Engineer: The target is a YCII-related domain-containing protein, and its site combines a helical surface with a proline-rich strand and loop.

Target sequence: MRALLARFLMKYLMFYELAADGLSKAQANFPAHQARLVEFHKAGTLLMAGPYGAPPIGAIGIFTSRAAAEAFVAGDPFVINGVVGKYSIHDWSEALAP

Starting minibinder: MKLRKGLTREDIESLIKVLEEYLKILETGEDKIALRGYNSWFKYFAGEFFEGVEEVAEGLNDEEKIELVKELIKKLKEELAK

Co-folded model of the target and the binder:
């Protein structure tokens, strides 16, 4: 019980930072990137995602496990093909949620 | 609204591909998650390729975007045919 409750309180925050030339590479990779977002979201492992900045300078994803976040990054066309220049994954304790 | 200069043939081909996927999603309206993602991409990234598209698209609903996206695809295909 306690381990299960701890899982429900912990999430994993992924940050993406765009590469210097990342915006110009995004269109070629977006369909595959979007399909991956949908796949992980429908699987229940990616809860929320979206770019930040106007124009975008990066993106955030909120995952239910570090393993899911690491798996997402490893196969993400945006990372593989250099749309994203840097990423990080952090433990995130839900202090307030919907 | 104008296509930006300096795009490679590969850029144009990839733009046609992403816009054709977006058009399919707009026309069906059934995949709300995909629609939200492509709407976000279009809002924030289309300006890298089409000058003035943000002003033209401002306030358009999803149905009204169908005609805009068709026009953009047509412009890209015309450019590719040169």

Analyst: The target's helical surface includes L23, Q27, F30 and P31, while the strand and loop present P51, P55 and P56. All structures and outcomes here are computed, not measured.

Engineer: How does a binder mutant with D31E, G37N, Y38Q and F49I fare against the start?

Analyst: It is predicted to fare worse. In helix 2, Y38 originally rests against target F30 and Q34, G37 grazes both, and F49 meets target Q27; loop residue D31 has no stable contact. The mutant cannot be placed reliably, and no single edit can be blamed.

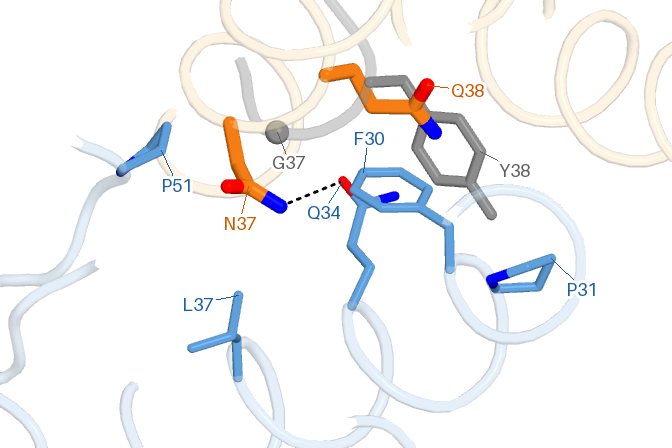
Y38Q and G37N, with old side chains gray, new ones orange, and target residues including F30 and Q34 blue. Only one of the repeated predictions is pictured each time, with dashes for its possible hydrogen bonds; only those that persist from model to model count as bonds in the text.

Engineer: Is binding preserved, improved or reduced following E21I in helix 1?

Analyst: Improved, in the prediction. Glutamate has no lasting contact, whereas isoleucine lies against target P31, whose nonpolar ring probably suits a hydrocarbon neighbour. E21I is carried forward.

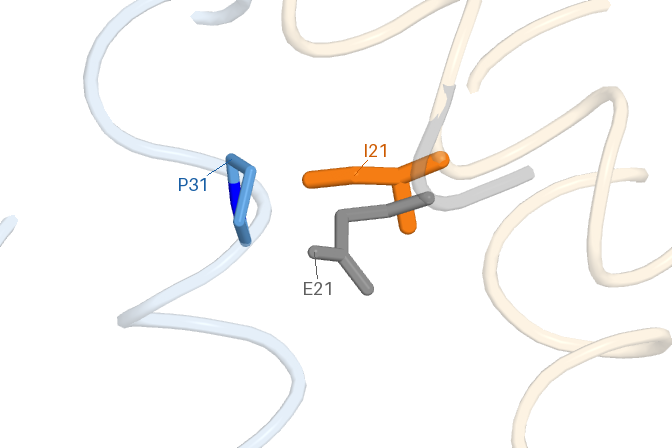
E21I beside target P31.

Engineer: Could D11Q in helix 1 cost the binder some grip?

Analyst: No, the modelled grip stays about the same. Both side chains only brush target S24 and Q27, so the charge seems to matter little. The running best keeps D11.

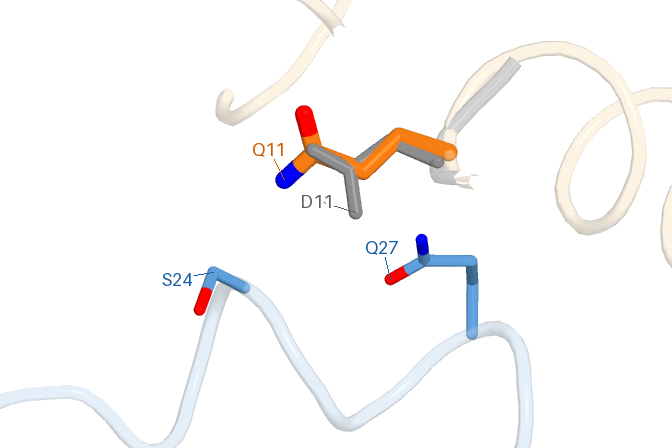
D11Q with target S24 and Q27.

Engineer: Is F49Y in helix 2 likely to harm binding?

Analyst: No, it is predicted to be neutral. Phenylalanine touches target S24 and Q27. Tyrosine stays against Q27 and hydrogen-bonds to it and to the target's L23 backbone, perhaps only replacing bonds to water. F49 stays.

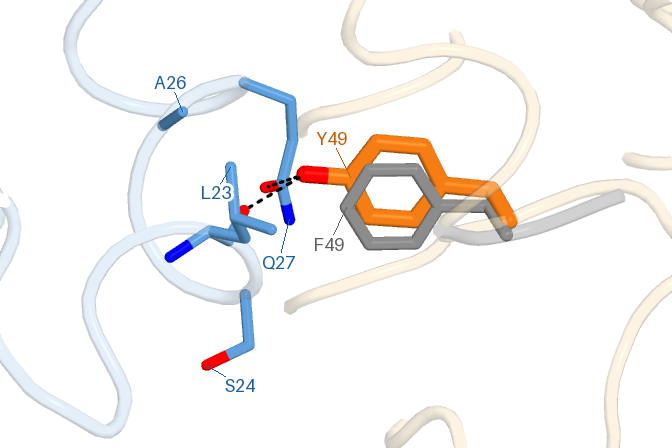
F49Y with target L23, S24 and Q27.

Engineer: Would V18M, Y44R, E48R and F49S together hurt the grip?

Analyst: Yes, predicted binding weakens greatly. In the running best, helix 1's V18 meets target P31. Along helix 2, Y44 covers target P51 and P56, E48 meets L23, and F49 meets S24 and Q27. The mutant has no dependable placement. Losing two aromatic rings may contribute, but the edits are not separated, and all are dropped.

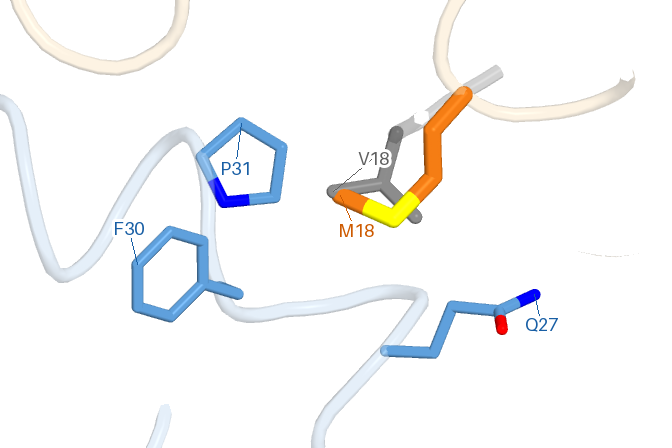
V18M with target Q27, F30 and P31.

Engineer: Would D11E, S40F, N61D and K75E tighten or loosen the grip?

Analyst: Loosen it, as modelled. In helix 2, F40 presses on target P51, which serine only skims, and binder V18 gains target Q27. E11 still grazes Q27 but leaves S24, while loop position 61 and helix 4 position 75 stay off the interface. These contacts do not explain the loss, and nothing is kept.

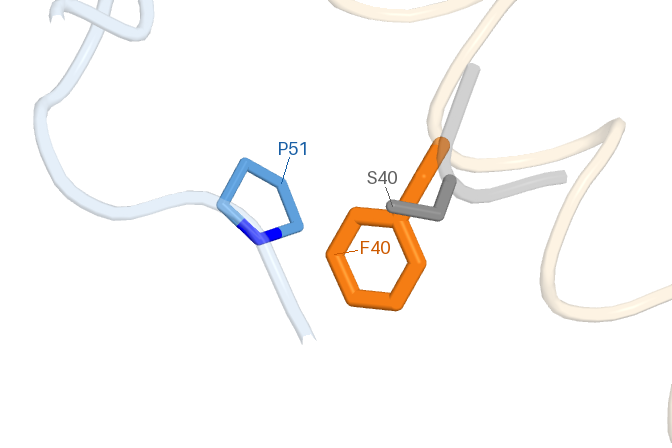
S40F beside target P51.

Engineer: How does the S14Q mutant compare with the running best?

Analyst: It is predicted to fare worse. This helix 1 serine hydrogen-bonds to target Q27 and touches A28. Glutamine keeps only the A28 contact, probably being too long to make the same bond. S14 stays.

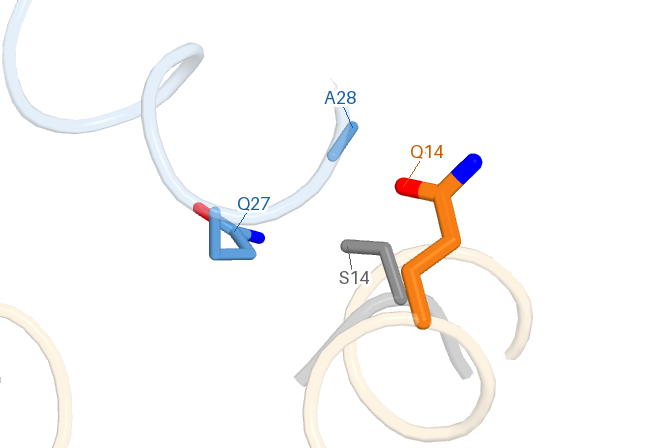
S14Q with target Q27 and A28.

Engineer: Is binding preserved, improved or reduced following L7T?

Analyst: Greatly improved, by prediction. Neither residue at this loop position holds a target contact. Elsewhere, binder W41 gains target A26, P51 and P56, while binder F45 leaves L23 and P56. The effect looks indirect, possibly a change in how helix 2 sits. L7T is carried forward.

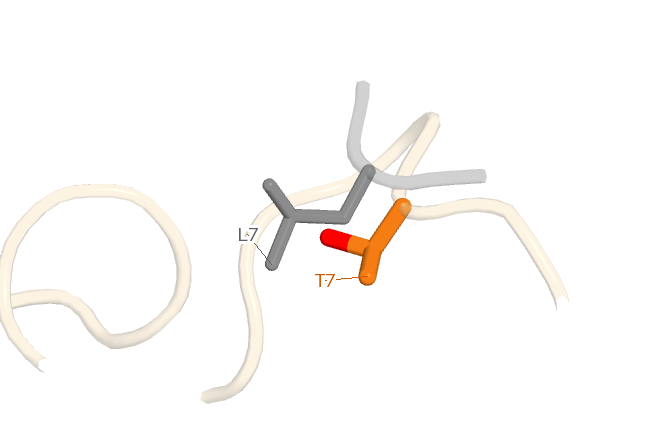
L7T in the binder, with no target residue near enough to draw.

Engineer: Could S40F alone cost some grip?

Analyst: Yes, the computed grip loosens. Serine has no regular partner now, whereas phenylalanine reaches target P51 and P56, and binder I33 gains target V38, H41 and K42. However, binder S14, W41 and E48 lose target A28, P51 and L23 respectively. The ring may displace useful contacts in this setting, so S40 stays.

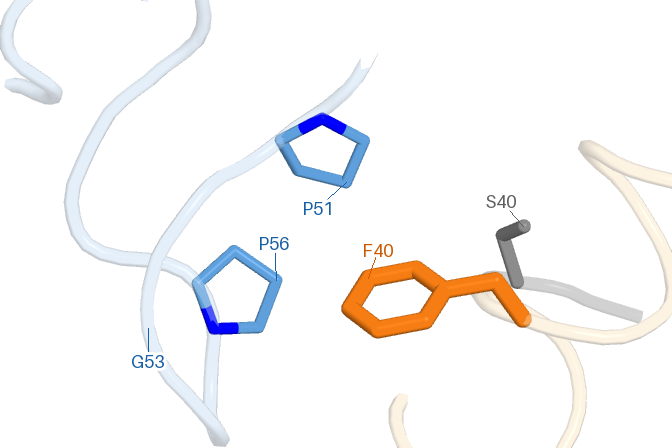
S40F with target P51, G53 and P56.

Engineer: Is F45Q in helix 2 likely to be harmful?

Analyst: Yes, it is predicted to be very harmful. Phenylalanine sits against target Q27 and F30, while glutamine merely skims L23 and A26. Binder W41 also loses target A26, P51 and P56, suggesting that F45 both covers nonpolar surface and supports its neighbour. F45 stays.

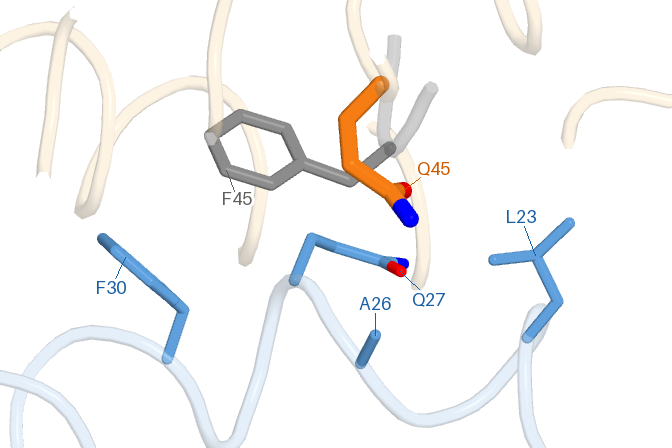
F45Q with target L23, A26, Q27 and F30.

Engineer: Would the mutant with S40F, E48Q, F49Q and K75E hurt the grip?

Analyst: No, predicted binding improves. F40 adds target P51 and P56, Q48 keeps L23 but leaves S24, and Q49 only grazes Q27, where phenylalanine made fuller contact. Position 75 stays off the interface. Binder D11 gains a backbone hydrogen bond to target Q27 and I33 gains target V38 and H41, though S14 loses target A28 and W41 loses A26. The accompanying edits may help accommodate F40, but none earns individual credit. All four are carried forward.

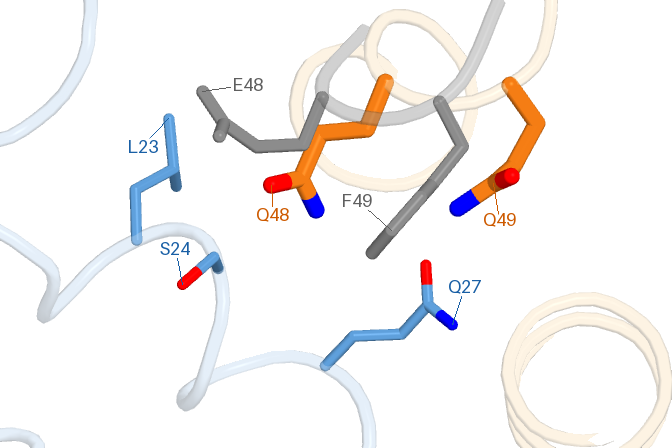
E48Q and F49Q with target L23, S24 and Q27.

Engineer: Would D11Q now tighten or loosen the grip?

Analyst: Neither, the prediction suggests. Both residues hydrogen-bond to target Q27 through their backbone, which plausibly makes the side chain unimportant. D11 remains.

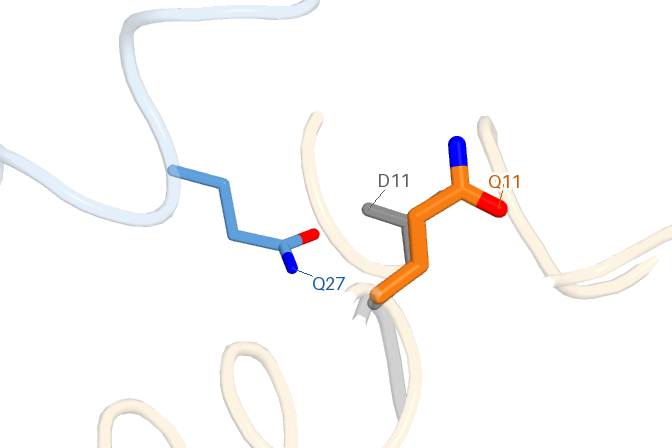
D11Q beside target Q27.

Engineer: How does F40H fare against the running best?

Analyst: Far worse, as computed. Phenylalanine covers target P51 and P56, but histidine scarcely reaches P51. Binder I33 loses target K42, W41 loses P51, and A34 loses its backbone hydrogen bond to target Q34. A smaller, more polar ring seems a poor match for the prolines in this arrangement. F40 stays.

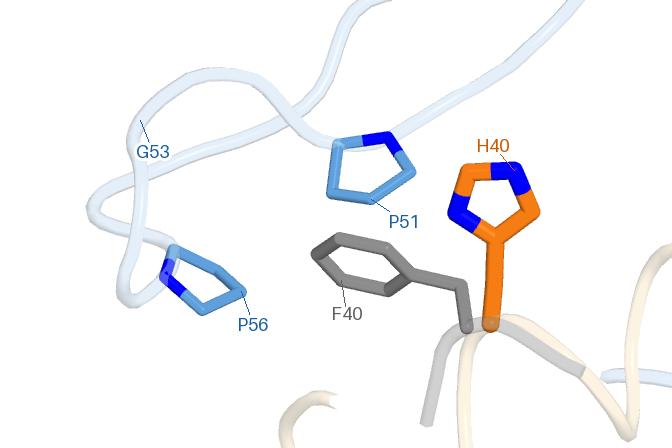
F40H with target P51, G53 and P56.

Engineer: Is binding preserved, improved or reduced following V18W?

Analyst: Reduced, in the prediction. Tryptophan keeps valine's contacts with target Q27 and P31 and adds F30. Yet binder D11 loses its bond to Q27, W41 loses target F78, and Y44 loses target A54. The bulk may push the surfaces apart, and V18 is retained.

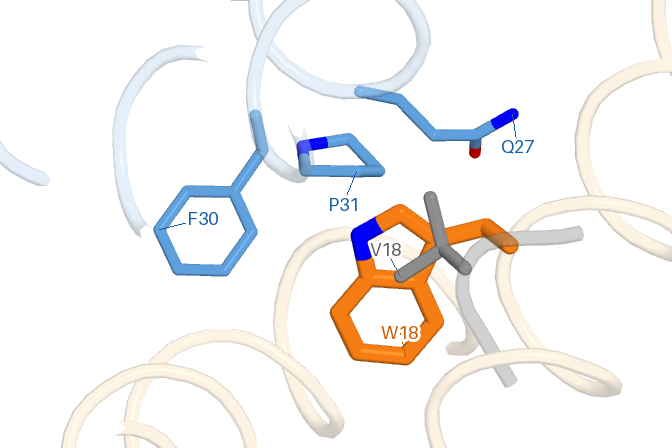
V18W with target Q27, F30 and P31.

Engineer: Could W41L in helix 2 cost some grip?

Analyst: Yes, the modelled grip loosens sharply. Tryptophan spans target L23, F30, P51, P56 and F78, while leucine reaches only F30, apparently too small to bridge the site. Binder D11 also loses its bond to target Q27, and I33 leaves target H41 and K42. W41 stays.

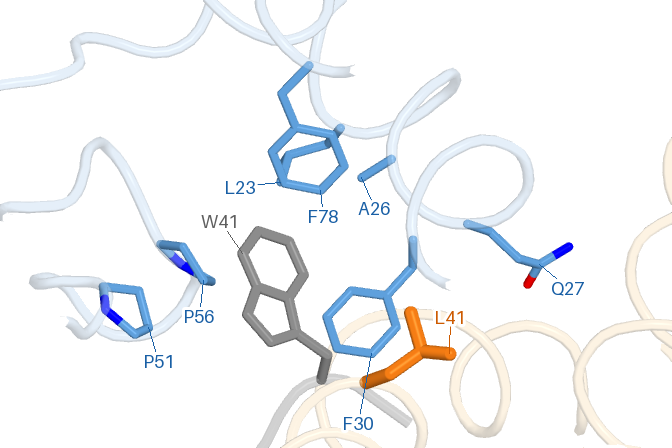
W41L with target residues including L23, F30, P51, P56 and F78.

Engineer: Is Y44I likely to harm binding?

Analyst: No, it is expected to be about neutral. Tyrosine lies along target A54, P55 and P56; isoleucine keeps only P56. Binder V18 loses target Q27 and W41 loses F78, but S14 regains target A28, and Q48 trades packing against target L23 for a hydrogen bond to its backbone. These shifts may cancel. Y44 stays.

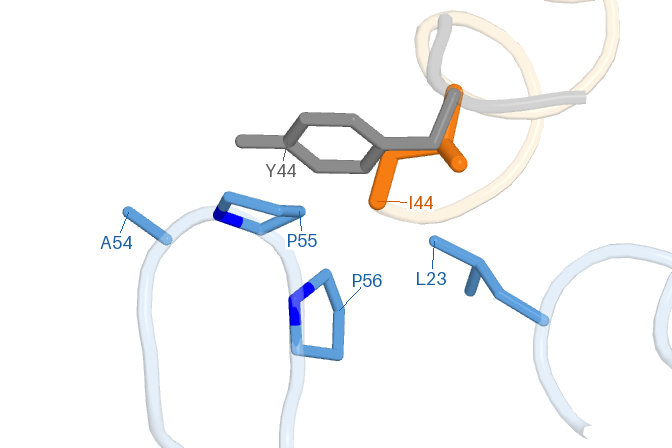
Y44I with target L23, A54, P55 and P56.

Engineer: Which design is best overall?

Analyst: The one carrying L7T, E21I, S40F, E48Q, F49Q and K75E, predicted to bind far better than the start, with a confidently modelled interface.

Its sequence: MKLRKGTTREDIESLIKVLEIYLKILETGEDKIALRGYNFWFKYFAGQQFEGVEEVAEGLNDEEKIELVKELIKELKEELAK

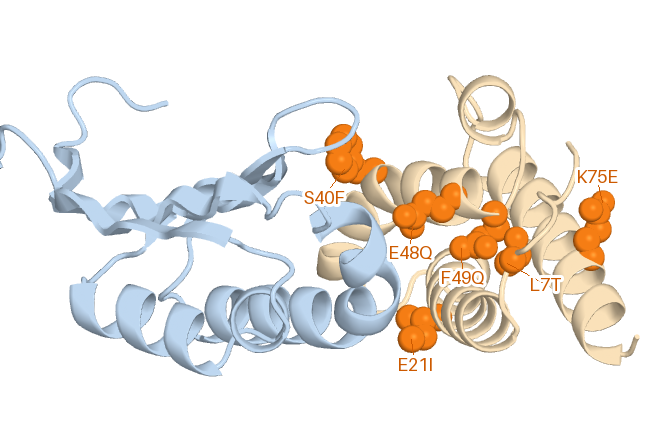
The final complex, with the target pale blue, the binder pale orange, and side chains that differ from the start as orange spheres.

Engineer: What does this target want from a binder?

Analyst: The predictions favor an aromatic face on helix 2, with W41 bridging target F30 and the prolines P51 and P56, and F45 against target Q27 and F30. F40 suits those prolines too, but its introduction pays off only alongside E48Q, F49Q and K75E. Binder I33, A34 and Y38 extend the interface, though none is tested alone.

On helix 1, they favor a small hydrogen-bonding S14 for target Q27, and aliphatic V18 and I21 around target P31. Threonine is favored at loop position 7, away from the interface. Position 11 tolerates glutamine, and 44 tolerates isoleucine. They argue against a longer side chain at 14, great bulk at 18, a smaller one at 41, and polar replacements for F45 or an established F40.